# Reading a nanobody interface on an AraC family regulator

The surface covered by the starting nanobody was a mostly helical patch of an AraC family transcriptional regulator from Sphingobium, where lysines and arginines lay beside aromatic side chains and a short loop. All structures and binding outcomes here were computed, and none was tested experimentally.

Target sequence: MTDTPTLSEVADKLHIAQRTLIRRLGRLGTTYQEITDRFLFCRAREMLENDQLAIKEIAAAIGFDDPANFGKAFKRWCGMSPGSYRKQRQDMGGTGPALSAETH

Starting nanobody: QVQLQESGGGLVQAGGSLRLSCVASGRIDDSDTSVWFRQAPGKERKFVAAIYRSFTNYAESVKGRFTISRDNAKNTVHLQMNSLKPEDTAVYYCHSYDERTDEDYWGKGTQVTVSS

Predicted structure:
Amino acid sequence: MTDTPTLSEVADKLHIAQRTLIRRLGRLGTTYQEITDRFLFCRAREMLENDQLAIKEIAAAIGFDDPANFGKAFKRWCGMSPGSYRKQRQDMGGTGPALSAETH
Amino acid sequence: QVQLQESGGGLVQAGGSLRLSCVASGRIDDSDTSVWFRQAPGKERKFVAAIYRSFTNYAESVKGRFTISRDNAKNTVHLQMNSLKPEDTAVYYCHSYDERTDEDYWGKGTQVTVSS
């Protein structure tokens, strides 16, 4: 997975000024940061479903140099740590009360 | 520094609705993540729903029944709970996470009781 392009790089590829791209995204109710955050979050969630991948490996694969920064970003995106998210999904296959999570 | 206060809990019949509110006394902006957790007696605290800008995330057991929303002008986060079940009985806690400072803030909780 390659790094997410910058706003400037996207604007250049589309042959428009950065301010035009910002304005167009604003009319759609979003920002470039929000789009890239959503892409990275979706990728991280897909990878978290693979129990063979350590959190550190996922962070590196989606472009975070520091696993701690990935953890903070993931918590910002969905309200829980990557580890807690993985554990919650495991509980969805169990027979206990809804959302009773086991700690890894 | 942020202080959080939940309200809107109470006793309701199964199938009913409640709307929880969480008012912040400090400054919160759209870079913060707001979360609802719940804790049933004798159980560990469990994630319910979160909101960050346009991102929402829900526990599977509440999807389609619960809706989280945020009013930044009033520093308030809401949890609309519809089609309530006895399994939803818990103390509901409001939580705020600020990635910039890596700080967590918690409210004192509000009791929700759903009778069958």

Numbering runs sequentially along each chain, without an antibody scheme. The binder's CDR2 lay against target Glu34, Asp37, Arg38, Phe41 and Arg76 to Cys78, while CDR3 faced Lys72, Lys75 and Arg76. Each variant carried one mutation in the parent sequence, meaning the best design so far.

## 1. Arg53 to Tyr

Binder Arg53, in CDR2, only grazed target Thr31 and Glu34. With Tyr, predicted affinity trailed the parent's by a wide margin. No reliable complex emerged, and such light original contacts did not explain the loss.

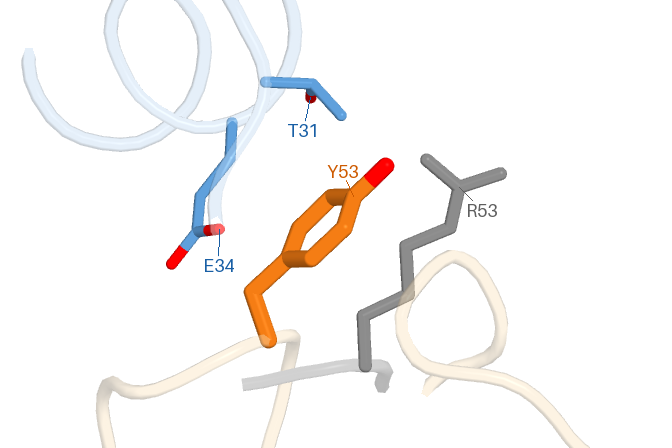
Arg53 to Tyr near Thr31 and Glu34, with the old side chain gray, the new one orange and target residues blue. Here and below, any dashes link polar atoms that lie close in one sampled model; the description keeps to bonds found in a majority of the models.

## 2. Tyr52 to Trp

Binder Tyr52, in CDR2, hydrogen-bonded to target Arg76 and rested against it and Trp77. The Trp variant was modeled as a far looser binder. It found no dependable binding position, perhaps because the double ring was too bulky.

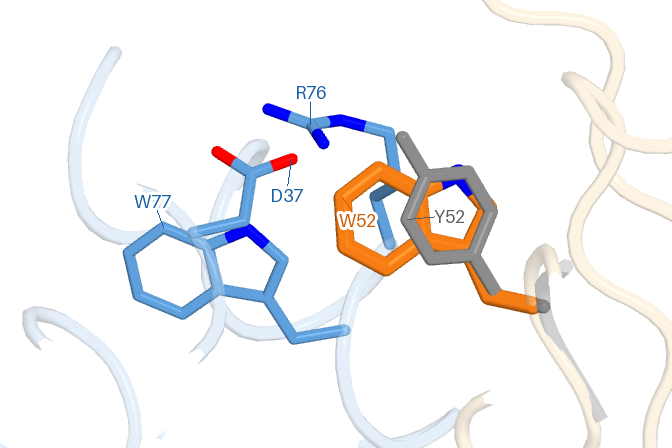
Tyr52 to Trp, overlaid on the parent's pose, with target Asp37, Arg76 and Trp77.

## 3. Glu99 to Asp

In CDR3, Glu99 touched target Lys72, hydrogen-bonded to the Ala73 backbone and formed a salt bridge with Arg76. Asp made for a worse predicted binder. The nanobody shifted, and Asp99 kept only the Arg76 interactions. The shorter acid may have paid the cost of shedding water with fewer contacts in return.

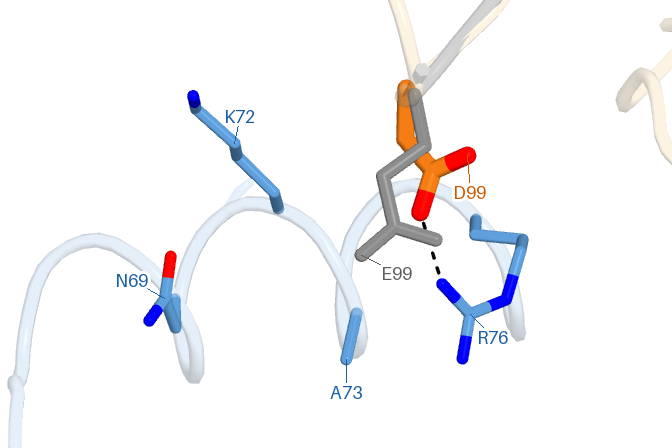
Glu99 to Asp beside target Lys72, Ala73 and Arg76.

## 4. Val35 to Ile

Binder Val35, in CDR1, sat against Gly79 in the target's loop. Ile greatly weakened the computed interaction. The complex could not be modeled with confidence, suggesting little room for an extra carbon so near the target backbone.

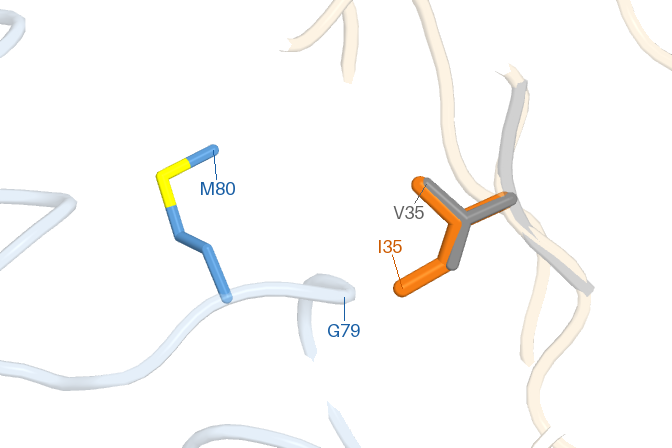
Val35 to Ile, overlaid on the parent's pose, with target Gly79 and Met80.

## 5. Tyr52 to Arg

Here Tyr52, the binder's ring against target Arg76 and Trp77, became Arg. The computed outcome was strongly negative for binding. No credible pose resulted, plausibly because a flexible cation had replaced a flat ring next to another arginine.

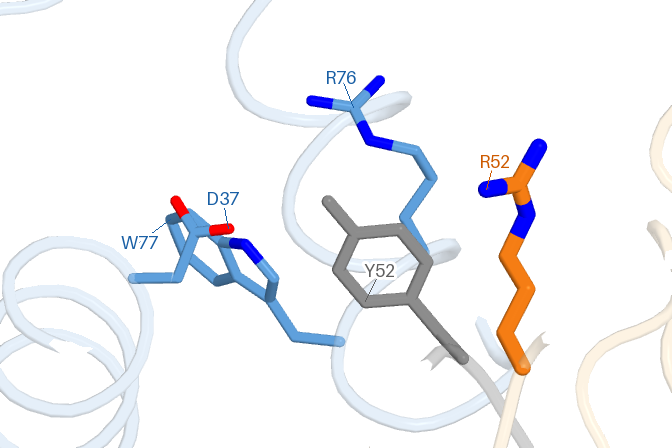
Tyr52 to Arg near target Asp37, Arg76 and Trp77.

## 6. Asp102 to Glu

Asp102, in CDR3, leaned on target Lys72. Lengthening it to Glu weakened predicted binding. Yet Glu102 gained a salt bridge to Lys72, and as the binder moved, its Glu44 paired with target Lys87 and its Phe47 made a backbone hydrogen bond with Gln88. These gains left the result unexplained, a reminder that more contacts need not mean a better design.

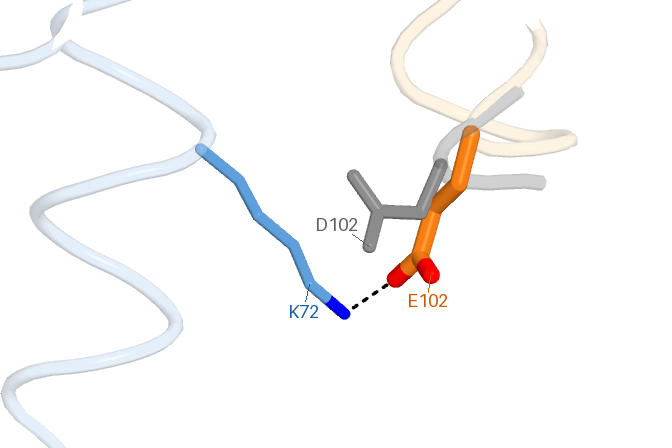
Asp102 to Glu next to target Lys72.

## 7. Ser54 to Gly

Ser54, in CDR2, hydrogen-bonded to target Glu34 and Arg38. With Gly, expected affinity fell far below the parent's. The binder had no trustworthy placement. Losing the hydroxyl probably removed a polar anchor, and glycine may also have loosened the loop.

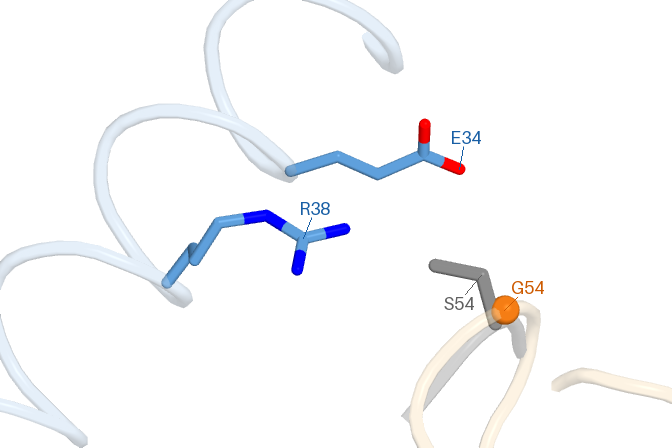
Ser54 to Gly facing target Glu34 and Arg38.

## 8. Ala59 to Trp

Ala59, in CDR2, touched only target Leu99. The Trp variant was predicted to be a tighter binder and became the parent sequence.

The indole reached target Met80, Tyr85, Gln88, Arg89, Met92, Ala98 and Leu99. The nanobody also repositioned, its framework Glu44 forming a salt bridge with target Lys87, and its Lys46 touching Gln88 and pairing with Asp91. The likely source of the gain was a large ring covering partly hydrophobic surface that alanine could not reach.

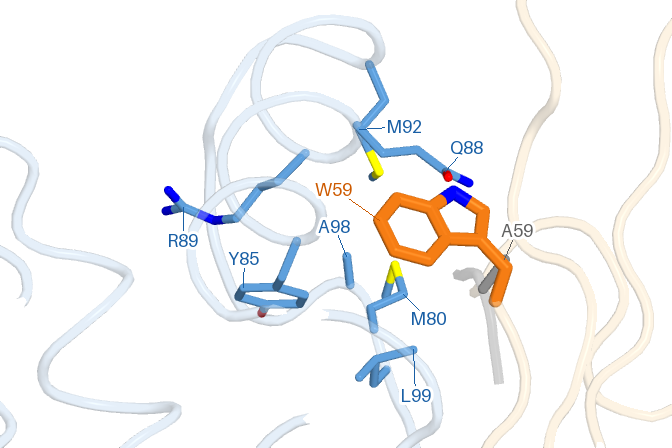
Ala59 to Trp among target Met80, Tyr85, Gln88, Arg89, Met92, Ala98 and Leu99.

## 9. Glu99 to Ala

In the new parent, binder Glu99 still touched target Lys72 and held its salt bridge with Arg76. Ala made for a better modeled binder and was carried forward alongside Trp59.

Ala99 simply rested against Arg76. Binder Tyr52 lost its hydrogen bond to that arginine, Asn57 lost its packing against target Cys78, and binder Arg100 came close to Arg76's like charge. The contacts did not account for the gain, though the salt bridge may never have repaid the cost of desolvating an acid.

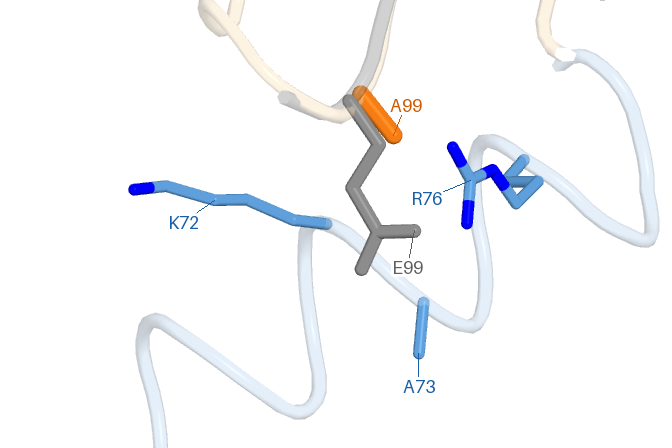
Glu99 to Ala beside target Lys72, Ala73 and Arg76.

## 10. Tyr52 to Phe

Binder Tyr52 now lay against target Arg76 and Trp77 without a hydrogen bond. Phe left the predicted interaction about the same, and Tyr stayed. Phe52 kept both contacts. Together with the Trp and Arg variants, this suggested that a six-membered aromatic ring mattered, while the hydroxyl was dispensable in this parent.

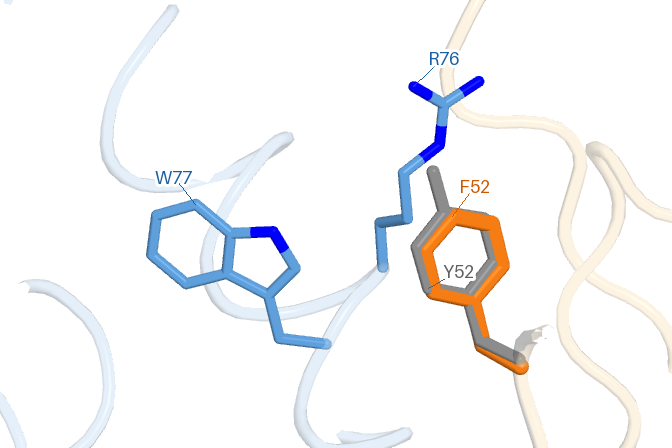
Tyr52 to Phe against target Arg76 and Trp77.

## 11. Asn57 to His

Asn57, in CDR2, touched target Phe41 and hydrogen-bonded to the backbone of Trp77 and Cys78. For His, the computed outcome was negative. His57 still touched Phe41 and bonded to Trp77, but met Cys78 without a hydrogen bond, and binder Phe55 lost contact with Phe41. The ring probably fitted this backbone less well than the small amide.

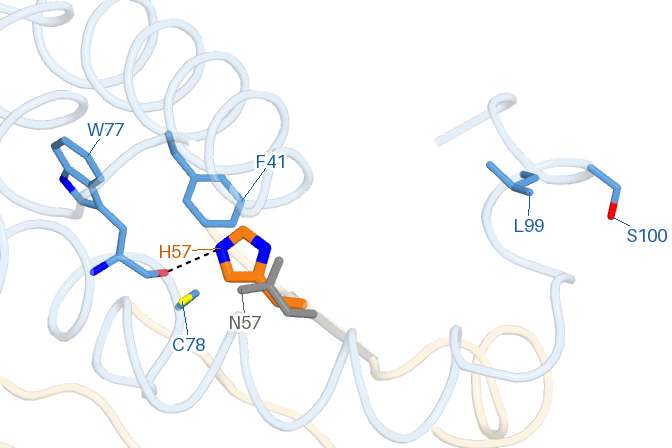
Asn57 to His near target Phe41, Trp77 and Cys78.

## 12. Arg100 to Ser

Arg100, in CDR3, sat close to the like charge of target Arg76. Ser left expected binding essentially as it was, so Arg remained. Ser100 only brushed Arg76. The apparent repulsion seemingly cost little, perhaps because water screened it.

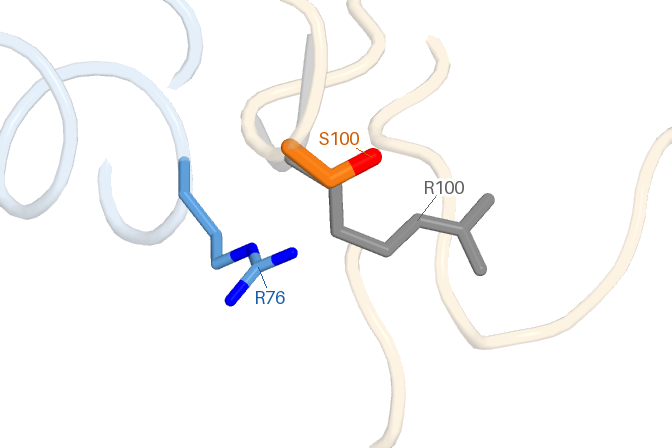
Arg100 to Ser near target Arg76.

## 13. Tyr97 to Trp

Tyr97, in CDR3, lay against target Lys75 and Arg76. With Trp, predicted affinity trailed the parent's. Trp97 additionally reached Lys72, but binder Ala99 lost contact with Arg76, and Asp102 with Lys72. The larger ring may have displaced its loop neighbors.

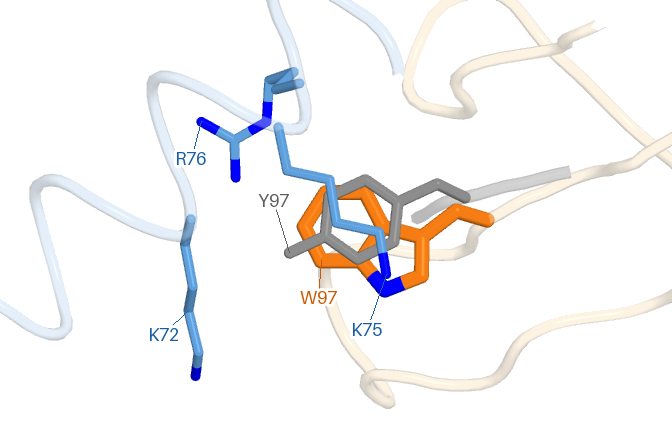
Tyr97 to Trp against target Lys72, Lys75 and Arg76.

## 14. Ala99 to Trp

Binder Ala99 touched only target Arg76. The Trp variant was modeled as about as tight a binder as the parent, which was kept. Trp99 also touched only Arg76, while binder Asn57 regained its packing with Cys78 and Arg100 moved away from Arg76. This position apparently tolerated neutral side chains of very different sizes without rewarding bulk.

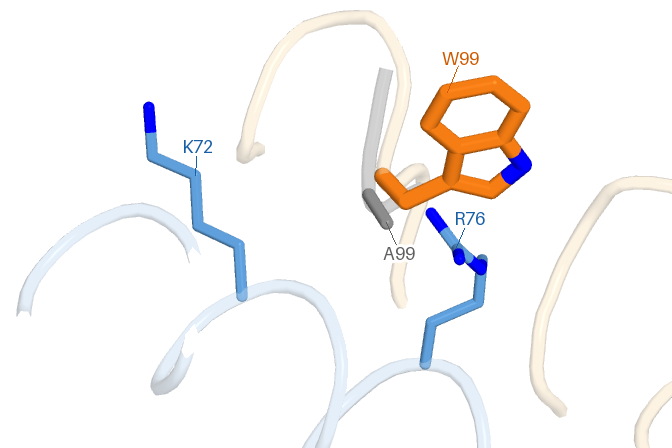
Ala99 to Trp near target Lys72 and Arg76.

## 15. Asn57 to Lys

Binder Asn57, which bonded to the target backbone at Trp77 and Cys78, now became Lys. That made for a far worse predicted binder. Like His, Lys kept the Trp77 hydrogen bond and lost the one to Cys78. Binder Ser54 also lost a hydrogen bond to target Arg38, and Phe55 came away from Asp37 and Phe41. The long, charged chain seemed to disturb CDR2 more widely.

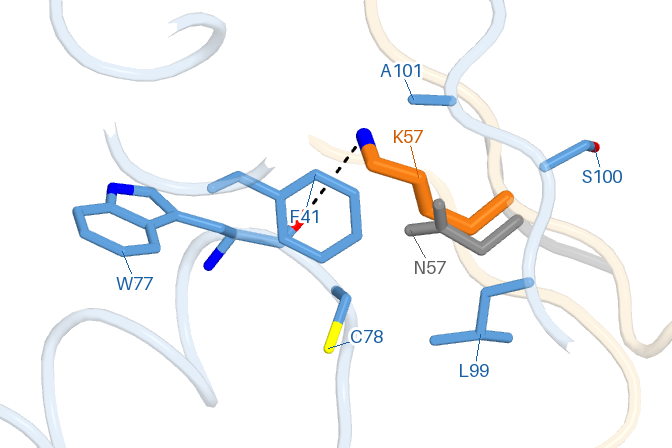
Asn57 to Lys near target Phe41, Trp77 and Cys78.

## 16. Asp104 to Phe

Asp104, in CDR3, formed a salt bridge with target Lys75. Phe severely weakened the computed interaction. No convincing complex was found. This charge pair may have been important, although the added hydrophobic bulk could also have been responsible.

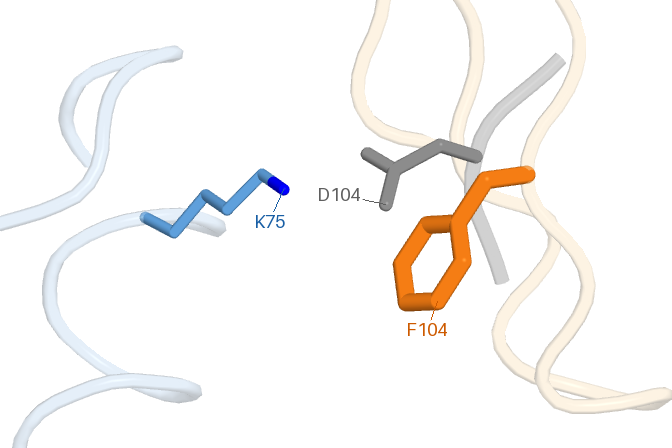
Asp104 to Phe, overlaid on the parent's pose, with target Lys75.

## 17. Ser31 to Tyr

Ser31, in CDR1, made only glancing contact with target Arg76. The computed outcome for Tyr was roughly flat, and Ser stayed. The ring likewise just skimmed Arg76, suggesting a position at the rim of the interface.

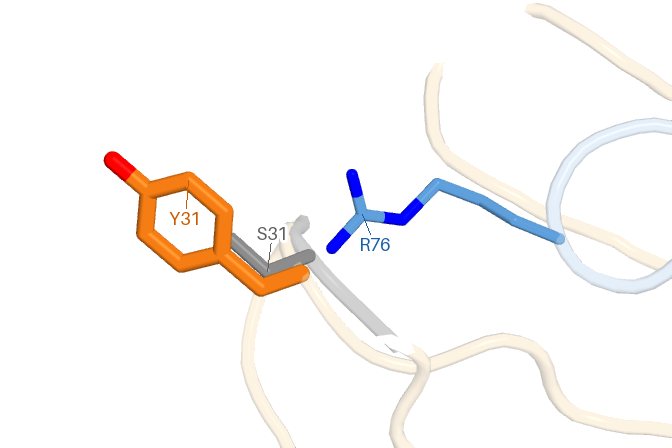
Ser31 to Tyr near target Arg76.

## What this target wants from a binder

The best design combined Ala59 to Trp with Glu99 to Ala. It was predicted to bind far better than the start, with moderate confidence in the modeled interface.

Final nanobody: QVQLQESGGGLVQAGGSLRLSCVASGRIDDSDTSVWFRQAPGKERKFVAAIYRSFTNYWESVKGRFTISRDNAKNTVHLQMNSLKPEDTAVYYCHSYDARTDEDYWGKGTQVTVSS

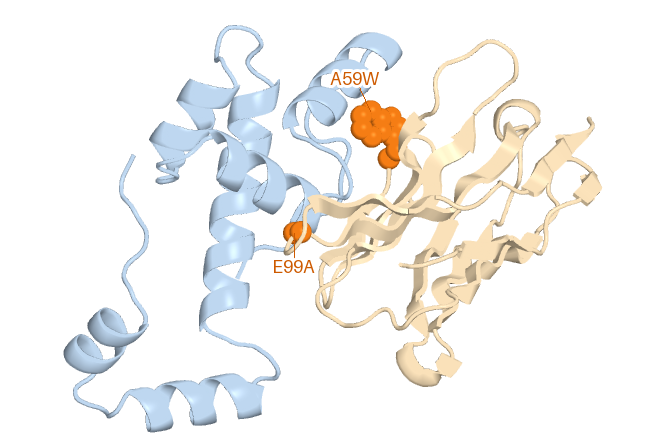
The whole final complex, with the target pale blue, the binder pale orange and side chains that differ from the start as orange spheres.

The predictions favored a large aromatic at binder position 59, covering the target surface around Tyr85, Met92 and Leu99. Around target Arg76, they favored Tyr or Phe at 52, Tyr over Trp at 97, and a neutral residue at 99, where Ala sufficed. The preferred polar anchors were Ser54 for target Glu34 and Arg38, Asn57 for the backbone of Trp77 and Cys78, and Asp104 for Lys75. Binder Arg53 and Asp102 also fared better than their replacements, for unclear reasons, while positions 31 and 100 tolerated the changes tried.

The models argued against extra bulk at 35, 52, 57 and 97, and against positive charge at 52 or 57. They also discouraged adding acids merely because the target is locally basic: Asp104 appeared valuable, but the design improved when Glu99 gave up its salt bridge.